Client: The target is an SCO family protein from Sphingobacterium: MQSFKFLRASLLLFSISVFHSCINQNKDKDDLPIMGEKEIVLVEKDGKKANDTIYHTIPAFRFVDQDSVWVSNEDVADKIYLADFFFTRCPTICPLLAKNMLIIAKEFEHEKRFVILSHTIDDKHDTPTVLRDYAKKVGAPLNWRFLNGPQNAVYKIAGKEGYFSYAEENPDVPGGFDHSGAFTLVDTKGHVRGVYDGTNEEDTKKAIVDIRKLLTQL

The starting minibinder has 63 residues: MKKVTFSQAFDAVVALQKERGGGVVFYFSADYPNTLSGENVKEELSQYPEDIAKELLEKLEKL

The predicted pose of the binder on its target:
């Protein structure tokens, strides 16, 4: 049995169930791949050599949220989370990013094992008080936290050492900052399990499916 | 084509995103131990729309 993965099964119920398969064909994948460079190292185990794999992992961070509360890797160690990058004065893609993130935030607003970490890239303007007003403006639920941190640390964790996004100060663009519209999905081990185009509604739906997959594995 | 690191693949994606004004995210996985070979690059590029995949391949081939 076949076929598509997923809400398709509901449609087939209404048309005629010629393809009654199980749902178990092929299948939602049992797992999401871990993104980023991996390293295979040789280790010794019970006197025998074996391979071990070192995966890309989100580095240590400690930033402050819109309520002046510190947030670090320890605060999300038991959670699945999305991360993205924004600034409150972004004239271009940020309204669409906030709309799509709000859809995800509301879908999981009662799920204690899920949180959203949105990093401002404009640390001098976007103080905790400014971030709190912004959170109200976009209608953010409590599972959506808005973080301020030093520009160097935020830009470093945004890129290839962290979330596979990017942020860059650029005086030649509107608003003075350039950044990716990516949403990055991180599991409880700090592994990147998905990257989504935050301007794309289909990617928003895919992120929701993938968040559910990770939650069922906890 | 020559082997490509994840760092090089990421830099190509960022470059293309800047040229296009957005809409390109980094989808490359960790299924490869240190570098990407030609077959692995084809698999990773299949996650992109055809036009984006072609432009990324061109950037990677110039490395």
């Amino acid at each position: 049995m076949q076929s598509f993965k997923f809400l398709r099964a509901s449609l087939l119920l209404f048309s005629i169930s010629v393809f009654h398969s199980c749902i178990n064909q092929n299948k939602d994948k049992d797992d999401l791949p871990i993104m980023g460079e991996k390293e295979i190292v040789l280790v010794e185990k019970d006197g025998k050599k074996a391979n071990d794999t070192i995966y890309h992992t989100i580095p240590a961070f400690r930033f402050v949220d819109q309520d002046s509360v510190w947030v670090s890797n320890e605060d999300v160690a038991d959670k699945i989370y999305l991360a993205d990058f924004f600034f409150t004065r972004c004239p271009t893609i940020c309204p669409l990013l906030a709309k799509n993130m709000l859809i995800i935030a509301k879908e999981f607003e009662h799920e204690k094992r899920f949180v959203i970490l949105s990093h401002t890239i404009d640390d001098k303007h976007d103080t905790p008080t400014v971030l709190r007003d912004y959170a109200k403006k976009v209608g953010a639920p409590l599972n959506w936290r808005f973080l301020n941190g030093p520009q160097n640390a935020v830009y470093k964790i945004a890129g290839k050492e962290g979330y596979f996004s990017y942020a860059e100060e650029n005086p030649d663009v509107p608003g003075g900052f350039d950044h990716s519209g990516a949403f990055t999905l991180v599991d409880t081990k700090g592994h990147v399990r998905g990257v989504y185009d935050g301007t794309n509604e289909e990617d928003t739906k895919k992120a929701i499916v993938d968040i559910r997959k990770l939650l069922t594995q906890l | 084509m020559k082997k490509v690191t994840f760092s090089q693949a990421f830099d190509a994606v960022v470059a293309l995103q800047k040229e296009r004004g957005g809409g390109v995210v980094f989808y490359f996985s960790a299924d490869y131990p240190n570098t990407l070979s030609g077959e692995n690059v084809k698999e990773e590029l299949s996650q992109y729309p055809e036009d984006i995949a072609k432009e990324l391949l061109e950037k990677l081939e110039k490395l």

Where does it sit?

Consultant: The binder's first helix lies against target residues G159, K160, F164, Y166 and E168, with salt bridges from binder D11 to target K160 and binder K18 to target E168. The following binder loop touches the target's V195 to D197 strand and its I34 to K38 stretch. All structures and binding effects here are computed, not measured.

Client: Classify the effect of F to Y at position 10 on binding: increased, decreased or unchanged.

Consultant: Increased, by prediction. In the first helix, either ring rests against target G159, K160 and F164, but tyrosine adds a hydrogen bond to the backbone of target S165. Its hydroxyl probably supplies a polar anchor without sacrificing packing. This mutant becomes the parent sequence, on which further swaps are made.

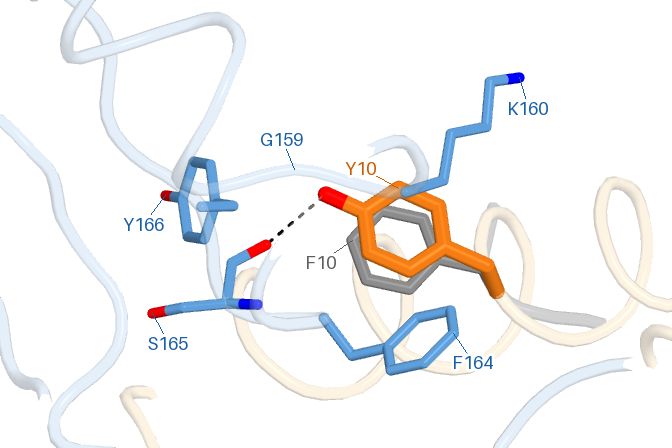
F to Y at position 10, with the old side chain gray, the new one orange, and target G159, K160, F164, S165 and Y166 blue. Throughout, dashed lines are the polar contacts of just the one model drawn; the discussion ignores those that don't recur across predictions.

Client: Does F to I at position 28 favor binding or disfavor it?

Consultant: It strongly disfavors it in the model, so F28 stays. This loop residue makes a backbone hydrogen bond with target G36, whereas isoleucine has no lasting contact. Binder A30 also loses contacts with target G36, K38 and Y55. Isoleucine branches close to the backbone, which may distort the loop.

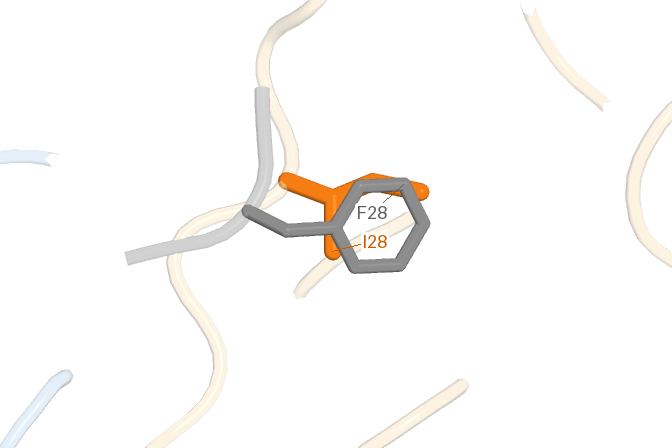
F to I at position 28, with no target residue near enough to draw.

Client: What happens to binding if we go with R to K at position 20?

Consultant: Predicted binding gets weaker, and R20 stays. Neither residue at this first-helix position holds on to the target. Binder F28 and A30 lose their backbone bonds to target G36, but the contacts don't explain why.

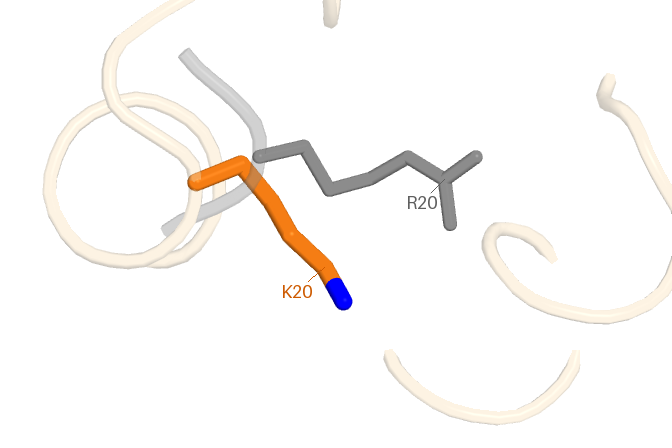
R to K at position 20, with no target residue close enough to show.

Client: Does the mutant with Y to F at position 10 and S to T at position 37 bind more tightly or more loosely than the parent sequence?

Consultant: More loosely, the prediction says, so neither swap is kept. Phenylalanine retains the packing but gives up the bond to target S165, while loop position 37 has no stable contact either way. The earlier single swap at position 10 suggests that the missing hydroxyl contributes; the threonine's effect is unknown.

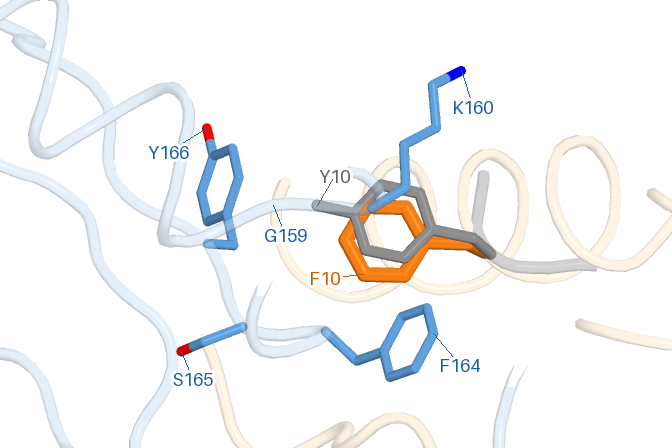
Y to F at position 10, beside target G159, K160, F164, S165 and Y166.

Client: How would K to R at position 18 change the interaction?

Consultant: It would be expected to weaken it, so K18 stays. Both side chains reach from the first helix to lie against target Y166 and pair with target E168, and arginine adds a hydrogen bond to that tyrosine. However, the binder loop loses its backbone bonds to target G36, which may outweigh the local gain.

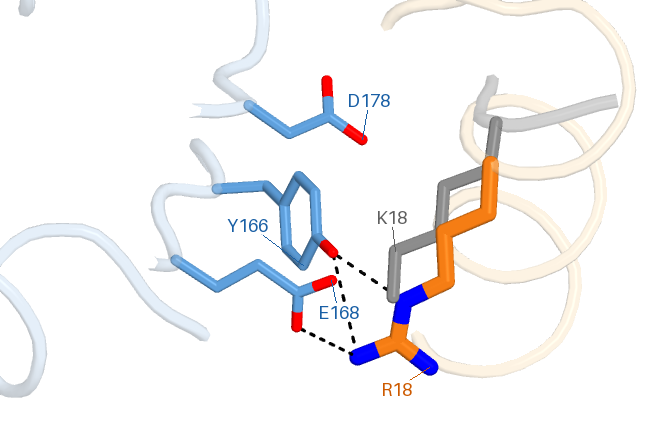
K to R at position 18, beside target Y166, E168 and D178.

Client: Categorize Y to N at position 10: affinity-enhancing, affinity-reducing or affinity-neutral.

Consultant: Sharply affinity-reducing, as modelled. Asparagine touches only target K160, losing the packing against target G159 and F164 and the bond to S165. It can form hydrogen bonds, but seems too short to replace the ring. Y10 stays.

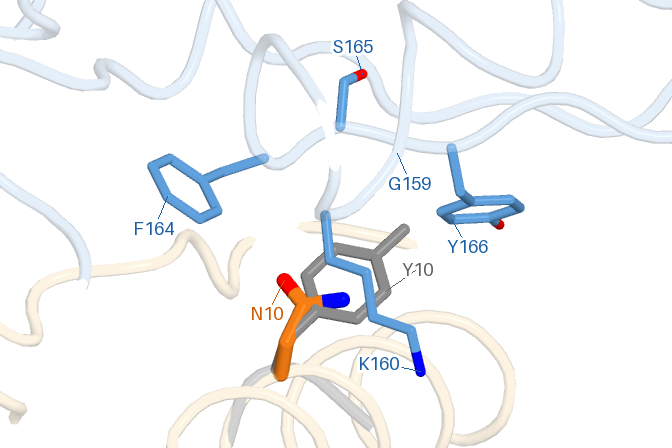
Y to N at position 10, beside target G159, K160, F164, S165 and Y166.

Client: With V to L at position 25, is binding increased, decreased or unchanged?

Consultant: About unchanged, by prediction. In the binder loop, valine lies against target V195, Y196 and D197; leucine does too, and also reaches target A182. This patch seems to accept either aliphatic side chain without rewarding the extra reach. The parent sequence keeps V25.

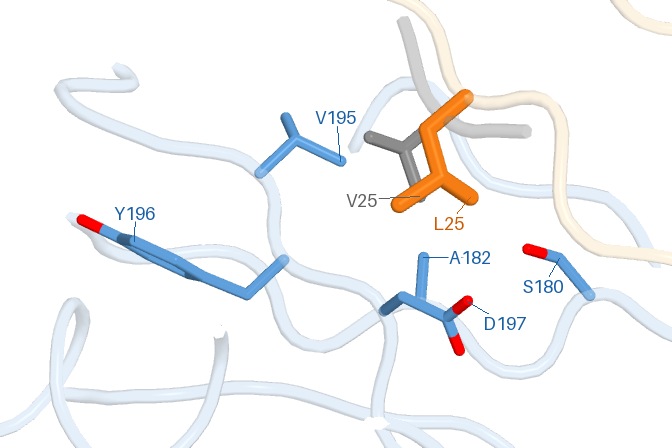
V to L at position 25, beside target S180, A182, V195, Y196 and D197.

Client: Do Q to D at position 17 and K to V at position 18 together favor binding or disfavor it?

Consultant: They heavily disfavor it in the model, and both are dropped. Binder Q17 only grazes target Y166 and S180, while aspartate packs against that tyrosine and hydrogen-bonds to it. Valine still touches target Y166 but cannot form the salt bridge to E168. The binder also shifts, losing loop contacts with target F164, V195 and D197. Making the helix more negative near a glutamate may hurt, but neither swap can be blamed alone.

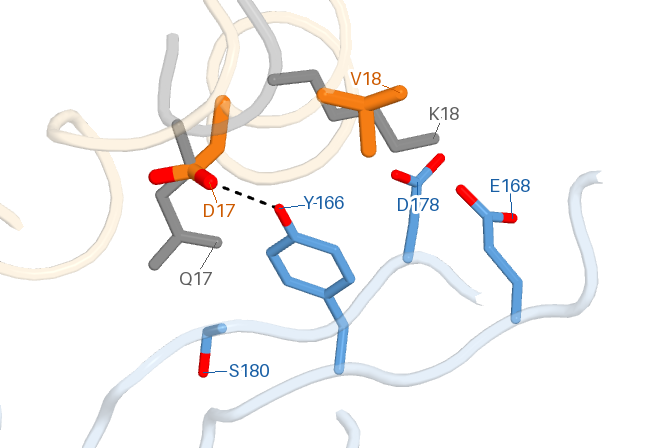
Q to D at position 17 and K to V at position 18, beside target Y166, E168, D178 and S180.

Client: What happens if we go with A to W at position 30?

Consultant: Predicted binding improves, and this mutant becomes the parent sequence. In the loop, alanine makes backbone bonds with target I34 and G36 and touches K38 and Y55. Tryptophan instead lies against target G36, with its backbone bonded to target K38. Binder F28 loses its backbone bond, while binder F6, Q17 and V25 gain packing against target F164, S180 and A182, respectively. That wider packing may repay the lost bonds.

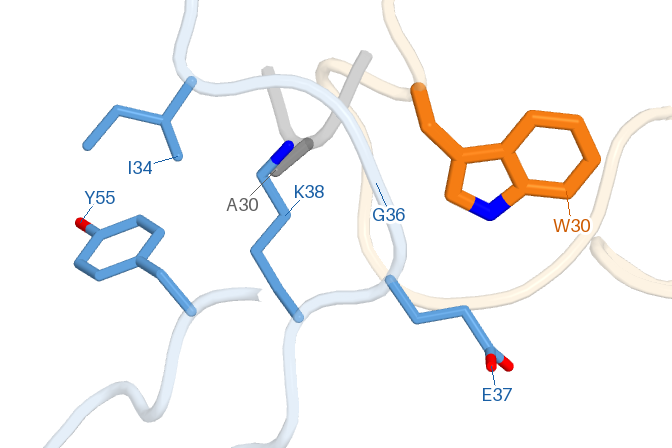
A to W at position 30, beside target I34, G36, E37, K38 and Y55.

Client: Does the mutant with T to I at position 35 bind more tightly or more loosely?

Consultant: More loosely, as computed, so the threonine stays. Neither residue at this binder loop position makes a lasting target contact, and the contacts leave the result unexplained.

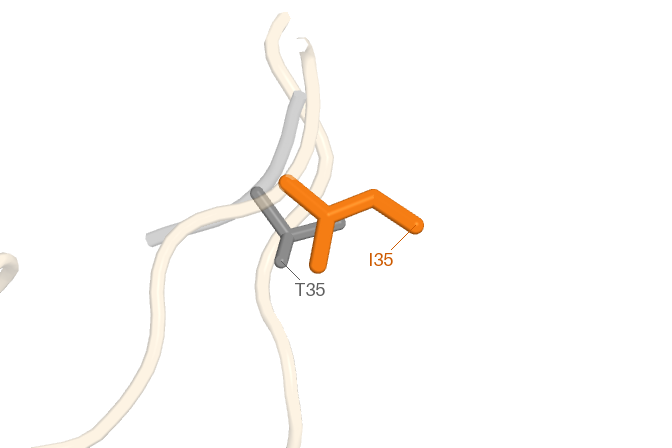
T to I at position 35, with no target residue near enough to draw.

Client: How would Y to F at position 27 with N to Y at position 34 change the interaction?

Consultant: They would be expected to weaken it greatly, so neither loop swap is kept. Binder Y27 rests against target V195 and hydrogen-bonds to target D203; phenylalanine merely brushes target M35 and V195. Binder position 34 trades a faint touch on target K38 for one on E37, and binder D31 leaves target P33. The lost hydroxyl is a plausible cause, but no mutant isolates it.

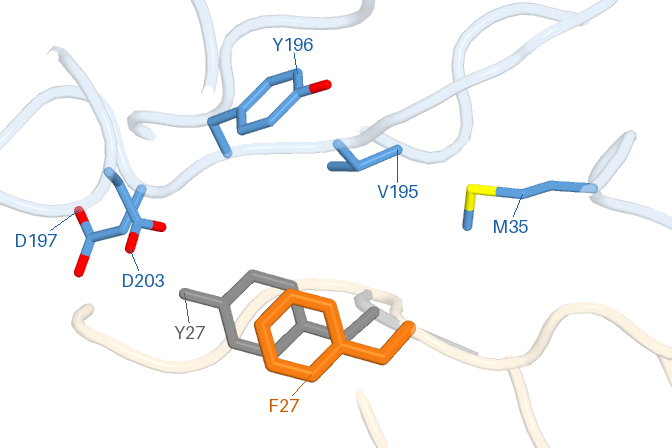
Y to F at position 27, beside target M35, V195, Y196, D197 and D203.

Client: Categorize W to A at position 30 with N to D at position 40: affinity-enhancing, affinity-reducing or affinity-neutral.

Consultant: Affinity-enhancing, by prediction, and both enter the parent sequence. Alanine gives up tryptophan's packing against target G36 but restores the backbone bonds to target I34 and G36 and the packing against K38 and Y55. Binder F28 regains its backbone bond, while binder Y27 moves from target V195 and D203 to M35. Position 40, in the second helix, has no stable contact before or after. Yet D40 is all that separates this mutant from the earlier parent sequence with Y10 and A30, so it probably helps indirectly.

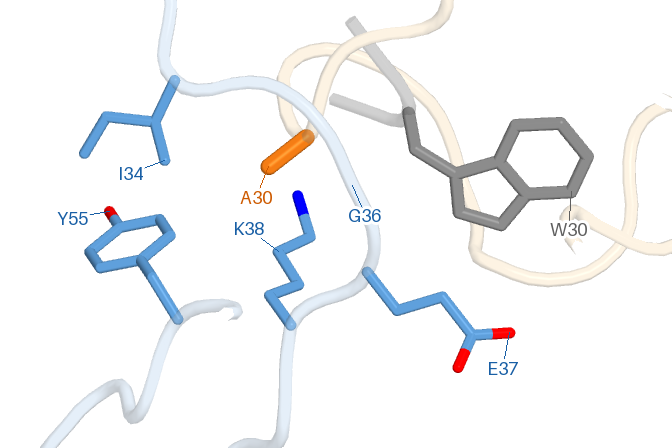
W to A at position 30, with the old binder laid onto the new pose, beside target I34, G36, E37, K38 and Y55.

Client: On this parent sequence, classify the effect of Y to N at position 10 on binding.

Consultant: Greatly decreased in the model, so Y10 stays. Again asparagine keeps only target K160, losing G159, F164 and S165. Binder V25 also comes away from target V195 and Y196. The ring appears important in both backgrounds.

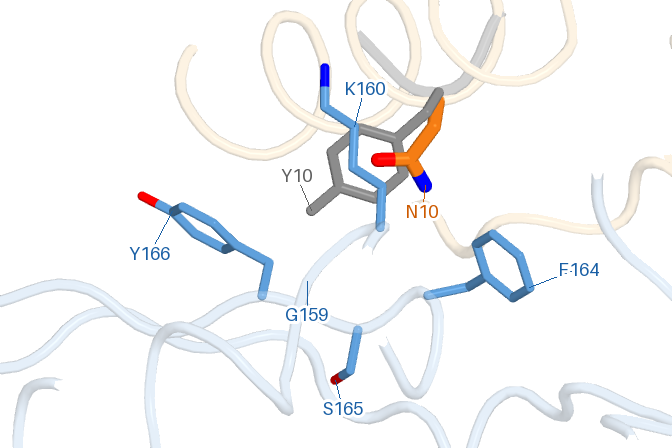
Y to N at position 10, with target G159, K160, F164, S165 and Y166.

Client: Does K to R at position 18 favor or disfavor binding here?

Consultant: It is predicted to disfavor it, and K18 stays. Arginine keeps lysine's contacts and adds the hydrogen bond to target Y166, but binder F28 again loses its backbone bond to target G36. Accommodating the larger side chain may unsettle the loop.

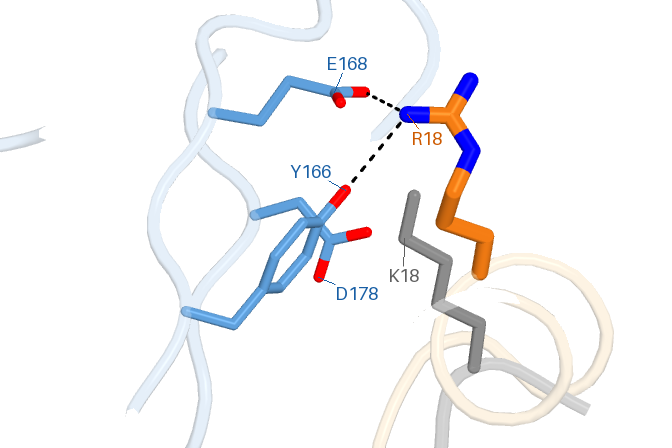
K to R at position 18, with target Y166, E168 and D178.

Client: What happens if we go with A to G at position 30 and E to K at position 61?

Consultant: Predicted binding gets much weaker, so both are dropped. Glycine only skims target P33 and K38, losing alanine's hydrogen bonds and packing, and binder F28 lets go of target G36. Position 61, in the third helix, has no lasting contact with either charge. Glycine may make the loop too flexible, though the charge reversal could also contribute.

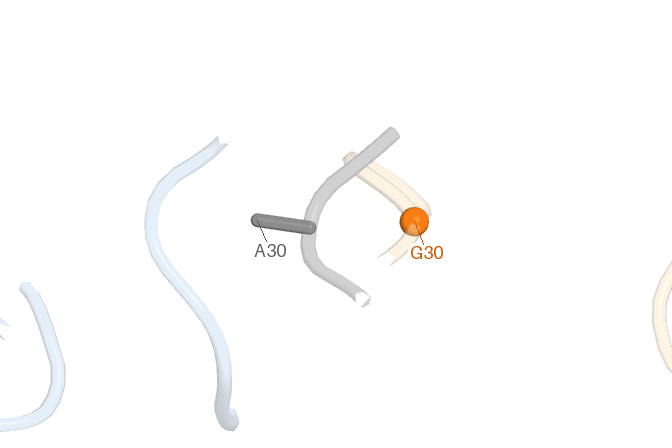
A to G at position 30, with the old binder laid onto the new pose and no target residue near enough to draw.

Client: Which design comes out best overall?

Consultant: The one with F to Y at position 10 and N to D at position 40: MKKVTFSQAYDAVVALQKERGGGVVFYFSADYPNTLSGEDVKEELSQYPEDIAKELLEKLEKL

Its predicted binding is far better than the starting design's, and its interface is modelled with confidence.

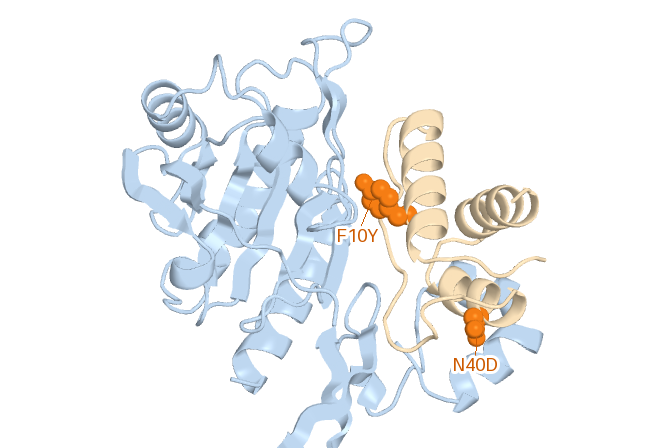
The whole final complex, with the target pale blue, the binder pale orange, and the changed side chains, Y10 and D40, as orange spheres.

Client: What does this target want from a binder?

Consultant: On the first helix, the predictions favor tyrosine at position 10, packing against target G159, K160 and F164 and bonding to the S165 backbone. They also favor lysine at 18, opposite target E168. Binder S7 and D11 engage target K160, though no swap tests them.

In the loop, they favor F28 and A30, whose backbones pair with the target around G36. Tryptophan also suits position 30, but is untested alongside D40. Position 25 takes valine or leucine, and away from the interface, aspartate seems preferred at 40.

The predictions argue against asparagine at 10, arginine at 18, lysine at 20, and isoleucine at 28 or 35. They also disfavor the binder pairs D17 with V18, F27 with Y34, and G30 with K61. Judge each swap across the whole interface, since a new contact on the helix can come with a loss in the loop.